Mutational analysis of a minibinder against an Acidilobus phosphate transport regulator

The binder covers a mostly helical surface of the phosphate transport regulator from Acidilobus, where charged and polar side chains are interspersed with hydrophobic ones. It has 79 residues and meets this surface with two helices. All structures and changes in binding described here come from computation, and none has been measured.

Target sequence: MLIMGESITSNTIIERLITMAQGVEDTSSHMLQVLSSAPISPELIEKTYRQDLLQFRDVVTKGKEGLLDYIANGRLSLIAYKEFYIEAALQMECIMSRLEAGTYRLLLSLSLERNLPESLVESVRGLLRELQGSSIALVDMLRASEGPVKDPAARRKLLDDKFDLVSESEKRADAIYREALAMVAERYSNEAAKLLMLKEVIDSFEDAVDCAYNASTYVRLVGLGLLS

Starting binder sequence: GDEEELEELREIWNDLMAIFHSIKDQISALRDASADPDIDGDQYYRNFDAMLELYALQFEVREIVKGVRDQIADVLDRM

Folding the sequences together gives this model.
């Protein structure tokens, strides 16, 4: 009846990681809503950068800080795989940093180019959809790692299947990135400042998907280790 | 004595965990409501603000639960 049920220590850590991954999912969903209009609204993007992302970053950062404090306090009996928990949390925080950087660069790019190409904006939306899907898969992997192991083969299959989804998402994001970069390079070949700034926009959002993939590698290792 | 103290702490812990799970369910309900493709824009932003307040509250409740858990551990160590 108390919090001392089976696997309480690892379930507590995993629940904190789930909160962080859901914060990432909620952030990517919010940004898709912000970018949903044509043309995109500089006012909504600025509000997102200056207010909304800071609040979502707090969700993820407080989750990480709580996790680190939980690991560091020393009343826990044994924390196997703590380095993987820490790295997963750091990669989720990296996602937030990349989203902030991308949003700032998008806002700055609008000050240089009033009407961004719709194909570029659609590439950013595509990257955000891949991030959203990856964050949902991270939640699924973490939930699969909760509680006692009843069917190790089924749990392993679920972990591997969701990891494959994140891996395929990273591959699709890379393809979106290359197509967007080629378009930016062609369209802005004679406008170096705009070219650089728009490249940094798509770099930032693709980096966010990369961080989600990296998080999934650690989450998968945690899940597989808890099967042992 | 220690048994009575443990029982009181256990009841407090159970109440706090119920509150924590209620907050979690409310966040999930807001997430689901905001995913509706027909959602009104003003309602979406009201849901967004509510969700952020619930996240903040959930973290506050989690800190209180941590304190009660530590007190329970201290009582158990004395027994």
């Amino acid at each position: 009846m108390l919090i001392m049920g089976e696997s309480i220590t690892s379930n507590t850590i995993i629940e904190r990681l789930i909160t962080m991954a859901q914060g990432v999912e909620d952030t990517s969903s919010h940004m898709l809503q912000v970018l949903s209009s044509a043309p995109i609204s500089p006012e909504l993007i600025e509000k997102t950068y200056r207010q909304d992302l800071l609040q979502f970053r707090d969700v993820v950062t407080k989750g990480k800080e709580g996790l680190l404090d939980y690991i560091a306090n020393g009343r826990l009996s044994l924390i196997a795989y703590k380095e993987f928990y820490i790295e997963a949390a750091l990669q989720m925080e990296c996602i937030m940093s990349r989203l902030e950087a991308g949003t700032y660069r998008l806002l700055l790019s609008l000050s240089l180019e009033r009407n961004l190409p719709e194909s570029l904006v659609e590439s950013v939306r595509g990257l955000l959809r891949e991030l959203q899907g990856s964050s949902i898969a991270l939640v699924d992997m973490l939930r699969a790692s909760e509680g006692p192991v009843k069917d190790p083969a089924a749990r392993r299959k679920l972990l591997d299947d969701k990891f494959d989804l994140v891996s395929e998402s990273e591959k699709r994001a890379d393809a979106i990135y290359r197509e967007a970069l080629a378009m930016v390079a062609e369209r802005y070949s004679n406008e170096a400042a705009k070219l650089l700034m728009l490249k940094e926009v798509i770099d930032s959002f693709e980096d966010a998907v990369d961080c989600a993939y990296n998080a999934s590698t650690y989450v998968r290792l945690v899940g597989l280790g808890l099967l042992s | 004595g220690d048994e009575e103290e443990l029982e009181e702490l256990r009841e407090i812990w159970n109440d706090l965990m119920a509150i924590f799970h209620s907050i979690k369910d409310q966040i999930s309900a807001l997430r689901d409501a905001s995913a509706d493709p027909d959602i009104d824009g003003d309602q979406y932003y009201r849901n967004f603000d509510a969700m952020l307040e619930l996240y903040a509250l959930q973290f506050e409740v989690r800190e209180i639960v941590k304190g009660v858990r530590d007190q329970i551990a201290d009582v158990l160590d004395r027994m």

Each mutant is made from, and compared with, the parent sequence, meaning the best binder up to that point.

1. K66E is computed to be strongly favorable. The helix 2 lysine only grazes target D69, whereas glutamate packs against target T12 and Y70 and forms a salt bridge with target R16. The added packing and the removal of a positive charge near that arginine may both help. This mutant becomes the parent sequence.

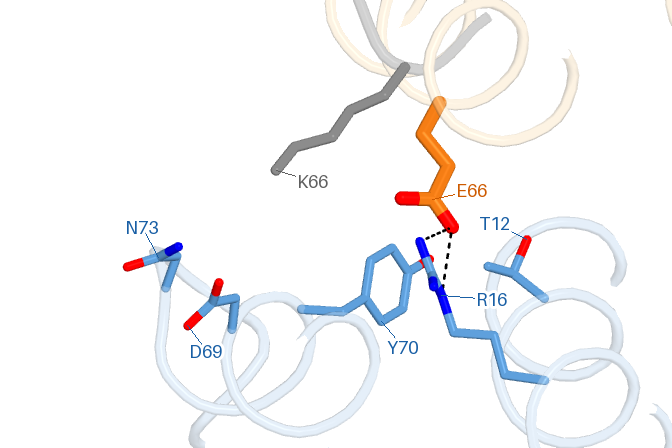
K66E, with the old side chain in gray, the new one in orange, and target T12, R16, D69, Y70 and N73 in blue. Each close-up shows one of several predicted models, with close polar atoms joined by dashes; only those that persist from model to model count as bonds in the text.

2. K24F leaves the modelled interface about as good as before. On helix 1, a salt bridge to target E15 is exchanged for packing against target I18, Q22, V139 and R143 and a backbone hydrogen bond to Q22. Gain and loss appear to cancel, and the parent sequence is retained.

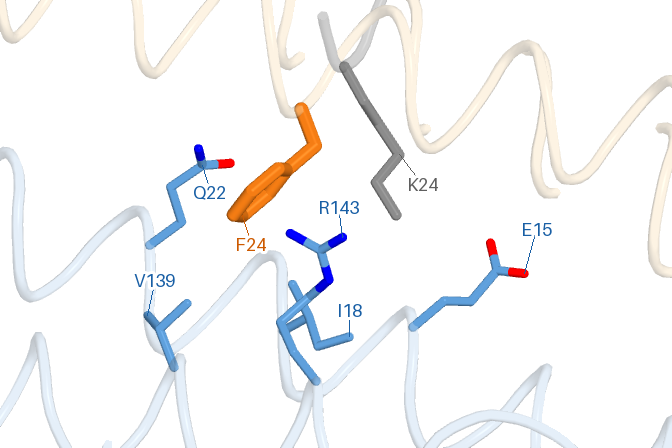
K24F beside target E15, I18, Q22, V139 and R143.

3. With F20L, the modelled interface deteriorates. The helix 1 phenylalanine rests against target E15, while leucine makes no lasting contact, perhaps because its reach is too short in this background. The mutant is set aside.

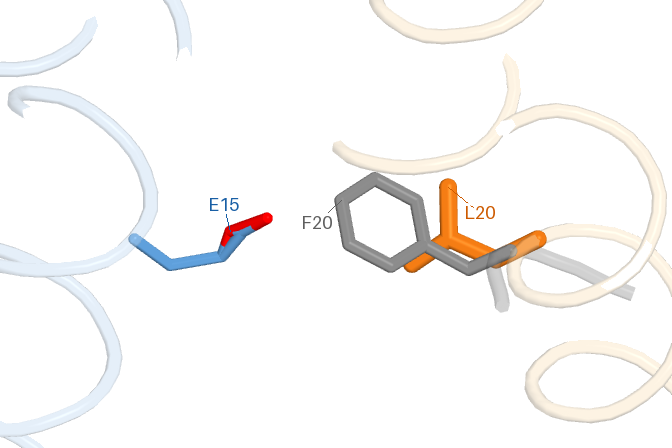
F20L beside target E15.

4. W13P, R31E and Y45N together are computed to be strongly unfavorable, and the binder can no longer be placed reliably. In the parent sequence, W13 touches target I8, R31 pairs with target D26, and Y45 lies against target H30. Proline could distort helix 1, glutamate could repel the aspartate, and asparagine offers less packing surface, but these effects cannot be separated.

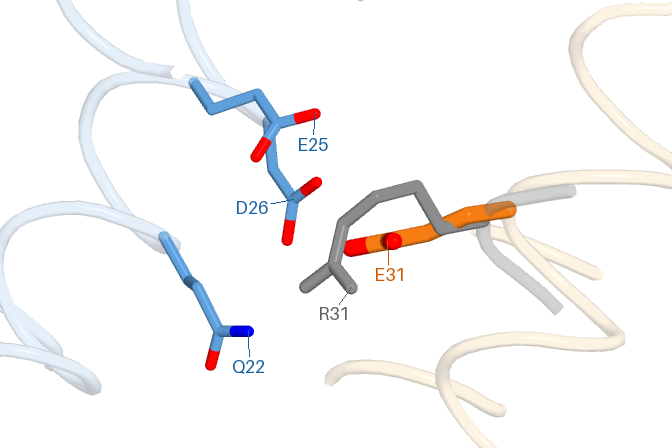
R31E near target Q22, E25 and D26, with the mutant laid onto the earlier design's pose.

5. The modelled interface improves with R10L, F20L and K24F combined. Binder L10 packs against target M4, where arginine only brushed target M1. Binder L20 now reaches target E15, and F24 settles against target I18, Q22, V139 and R143. Binder M17 and H21 also gain contacts with target E15. Since neither F20L nor K24F helps alone, the benefit probably comes from R10L or from the combination. All three are carried forward.

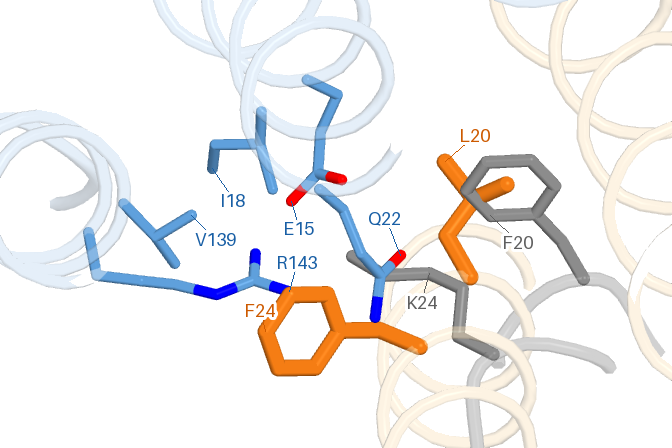
K24F and F20L with target E15, I18, Q22, V139 and R143.

6. Y55F makes the modelled interface deteriorate sharply. The helix 2 ring still lies against target T19, Q22 and V59, but hydrogen bonds to target D26 and to the backbone of target Q22 and G23 disappear. Only a hydroxyl is removed, which suggests that these bonds anchor the site. Tyrosine stays.

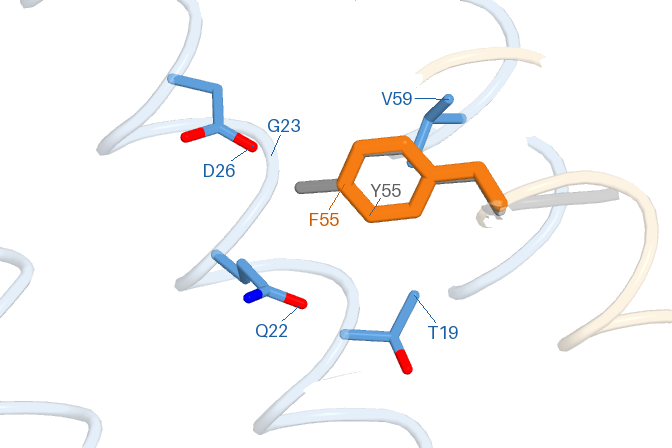
Y55F among target T19, Q22, G23, D26 and V59.

7. F48D is computed to be highly unfavorable and yields no dependable bound arrangement. The helix 2 phenylalanine normally sits against target H30, D52 and F56. Aspartate would remove that packing and bring a negative charge close to target D52, a plausible double penalty.

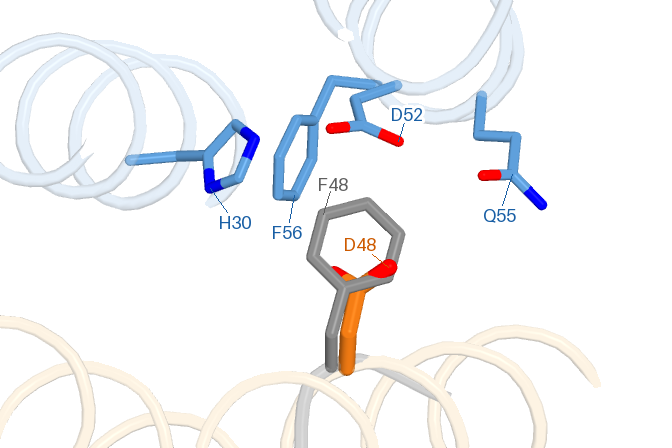
F48D near target H30, D52, Q55 and F56, with the mutant superimposed on the earlier design's pose.

8. With L20R, L52Y and D70Y, the modelled interface deteriorates markedly. Binder R20 gains a salt bridge to target E15 and Y52 a hydrogen bond to target D58, while position 70 remains peripheral. However, binder M17 and H21 lose their contacts with target E15. The arginine may displace them, although no single mutation can be blamed.

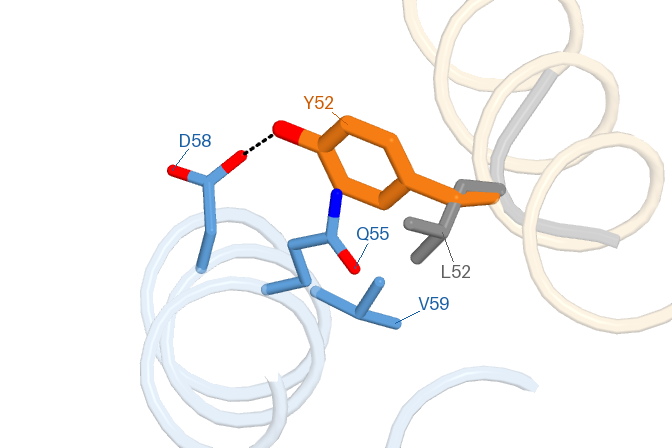
L52Y beside target Q55, D58 and V59.

9. F48T is computed to be unfavorable. Threonine scarcely reaches target F56 and gives up the ring's contacts with target H30 and D52. A short, branched side chain seems unable to fill this space, and phenylalanine is kept.

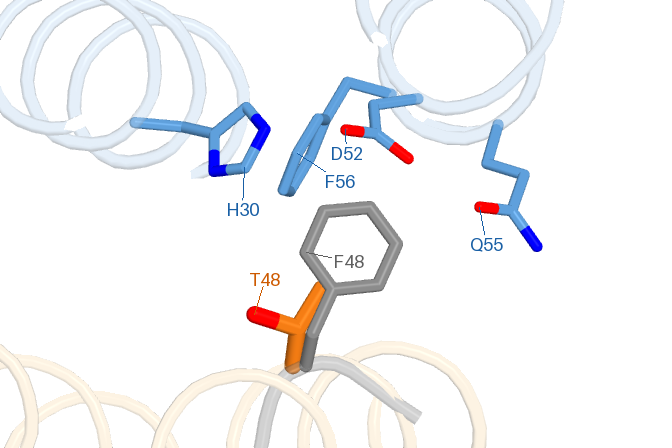
F48T with target H30, D52, Q55 and F56.

10. S28Y causes a large deterioration of the modelled interface. The helix 1 serine hydrogen-bonds to target Q22, whereas tyrosine makes only glancing contact with target Q22 and E25. Contacts also shift on both binder helices, suggesting that the bulky ring disturbs the overall fit.

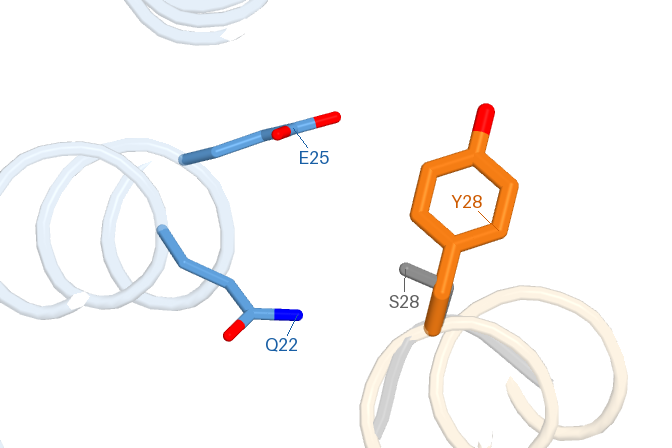
S28Y beside target Q22 and E25.

11. R62L improves the modelled interface. On helix 2, leucine preserves the packing against target E15 and R16 while surrendering arginine's salt bridge and hydrogen bonds to target E15 and T19. Binder V65 gains contact with target T12. Relief of repulsion from target R16 may outweigh the lost polar bonds. The mutation joins the parent sequence.

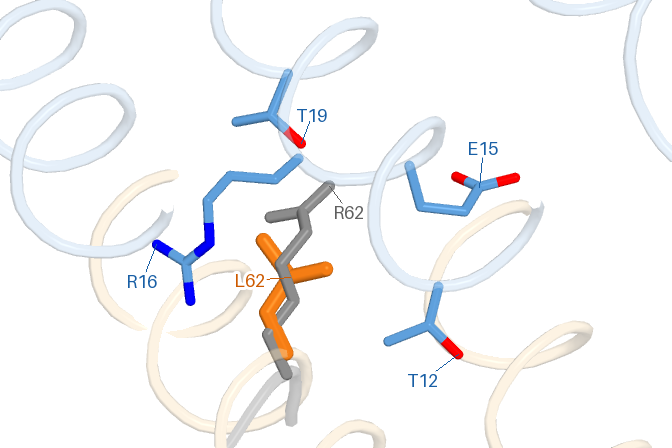
R62L with target T12, E15, R16 and T19.

12. The combination of H21K, F24Q and F48N is computed to be very unfavorable. Binder K21 loses histidine's hydrogen bonds to target E15 and R143, and Q24 trades packing on target I18, Q22 and V139 for a hydrogen bond to target E15. Binder N48 bonds to target H30 and D52 but leaves target F56. The new polar contacts apparently fail to replace what is lost, though each mutation's share is unknown.

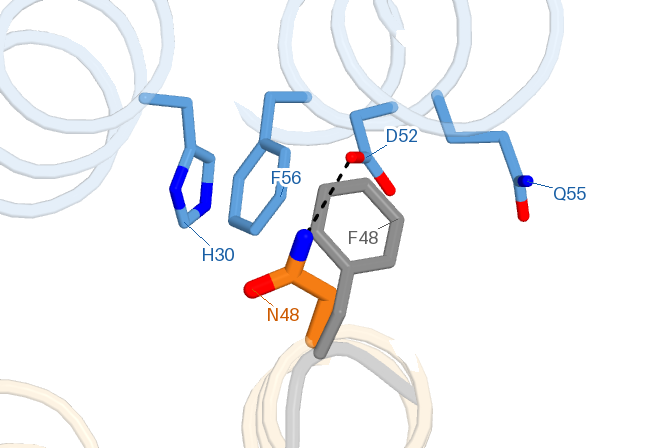
F48N with target H30, D52, Q55 and F56.

13. With H21E, Q58S and D70E, the modelled interface deteriorates greatly. Binder E21 loses the bonds to target E15 and R143, possibly through repulsion from the former. Binder S58 hardly reaches target T19, against which glutamine packed, and E70 touches target Y70 but lacks aspartate's salt bridge to target R75. Any of these losses could contribute.

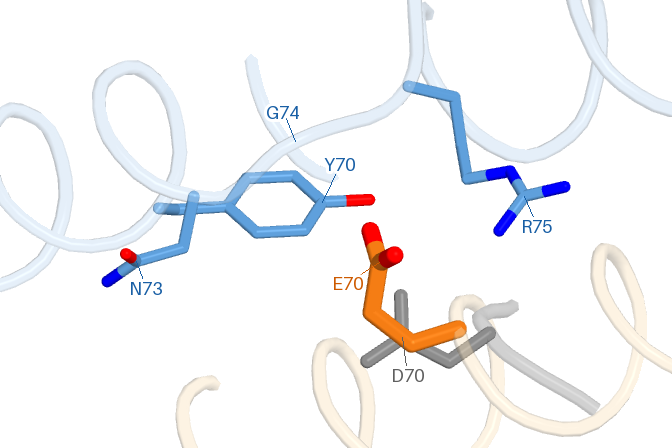
D70E beside target Y70, N73, G74 and R75.

14. F24D is computed to be strongly unfavorable. Aspartate forms a salt bridge with target R143 and a hydrogen bond with target Q22, but abandons target I18 and V139. Binder H21 also loses its bond to target R143, and binder I27 and S28 lose contacts with target Q22. A short carboxylate seems poorly suited to this partly hydrophobic patch near target E15.

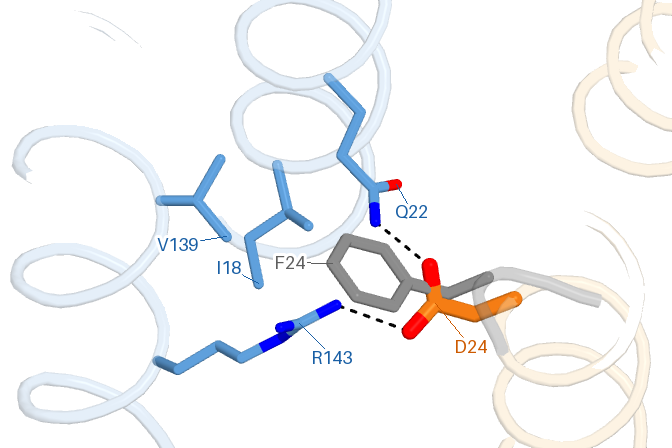
F24D among target I18, Q22, V139 and R143.

15. F48L is computed to be roughly neutral. Leucine keeps the contacts with target H30 and F56 and loses the one with target D52, suggesting that hydrophobic bulk matters more here than aromaticity. The parent sequence stays as it is.

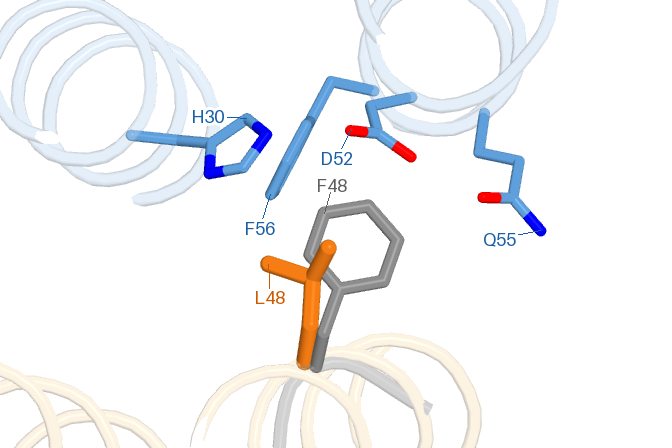
F48L with target H30, D52, Q55 and F56.

16. With W13K, the modelled interface deteriorates. Tryptophan lies against target I8 and N11 and hydrogen-bonds to target T12, whereas lysine finds no stable partner. Binder L10 also loses target M4 and I8, so the indole may help seat this end of helix 1.

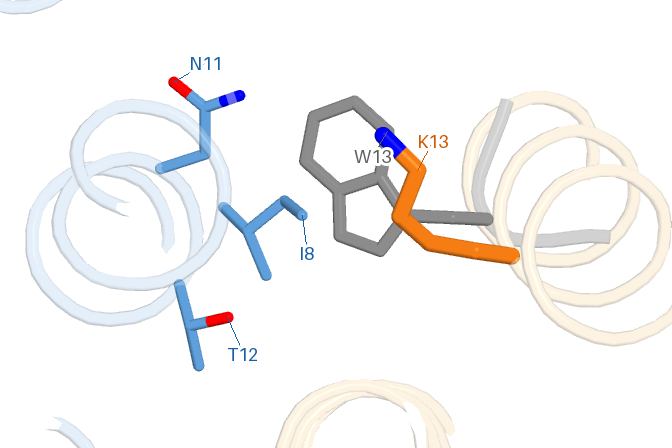
W13K beside target I8, N11 and T12.

17. F48M leaves the modelled interface essentially unchanged. Methionine reaches target H30, D52 and F56 just as phenylalanine does, consistent with a site that accepts several sizeable nonpolar shapes. It is not carried forward.

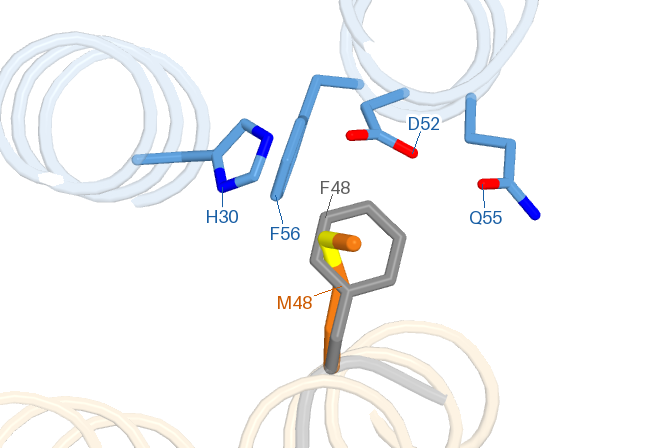
F48M with target H30, D52, Q55 and F56.

18. E66L is computed to make little difference. Leucine retains the packing against target T12 and Y70 but loses the salt bridge to target R16, which pairs with binder E63 instead. The charge at position 66 therefore appears dispensable, perhaps because that neighbor compensates. Glutamate is retained.

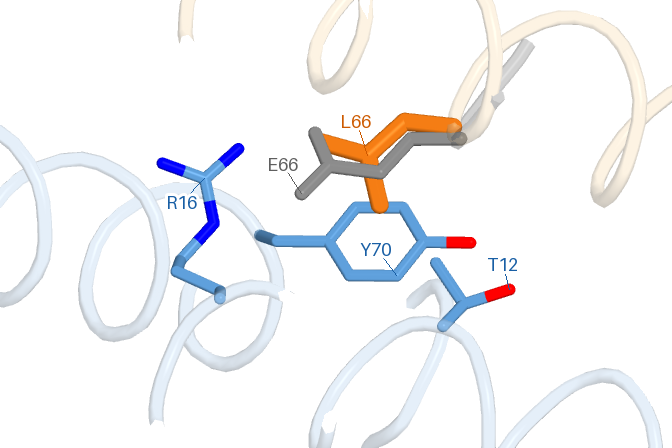
E66L with target T12, R16 and Y70.

The best design carries R10L, F20L, K24F, R62L and K66E, and its predicted binding is much more favorable than that of the starting binder.

Final binder sequence: GDEEELEELLEIWNDLMAILHSIFDQISALRDASADPDIDGDQYYRNFDAMLELYALQFEVLEIVEGVRDQIADVLDRM

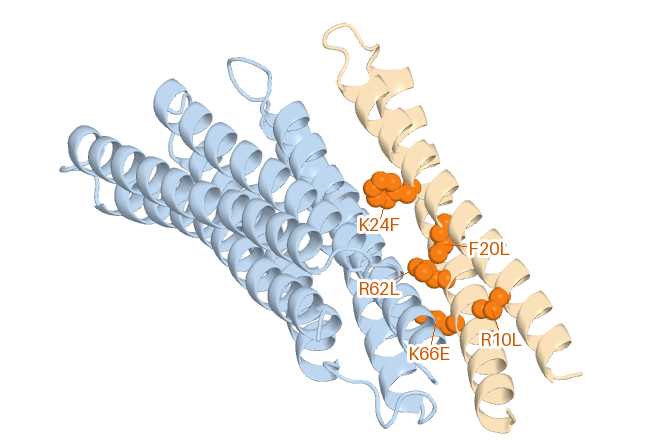
The final complex, with the target in pale blue, the binder in pale orange, and side chains that differ from the start as orange spheres.

Against this target, the predictions favor nonpolar packing around a few well-placed polar groups. On binder helix 2, they favor tyrosine at 55, with its hydroxyl bonded to target D26 and the nearby backbone, and phenylalanine, leucine or methionine at 48, against target H30 and F56. Near target R16, leucine is preferred to arginine at binder position 62, and glutamate or leucine serves at 66 in place of lysine.

On helix 1, the predictions favor tryptophan at 13 and the small serine at 28. Leucines at 10 and 20 with phenylalanine at 24 are supported as a set. Histidine at 21 links target E15 and R143, although its contribution is never isolated. The choices to avoid are short polar side chains at 48, aspartate at 24, lysine at 13, a bulky ring at 28 and loss of the hydroxyl at 55. A new salt bridge or hydrogen bond does not ensure better predicted binding when it comes at the cost of packing.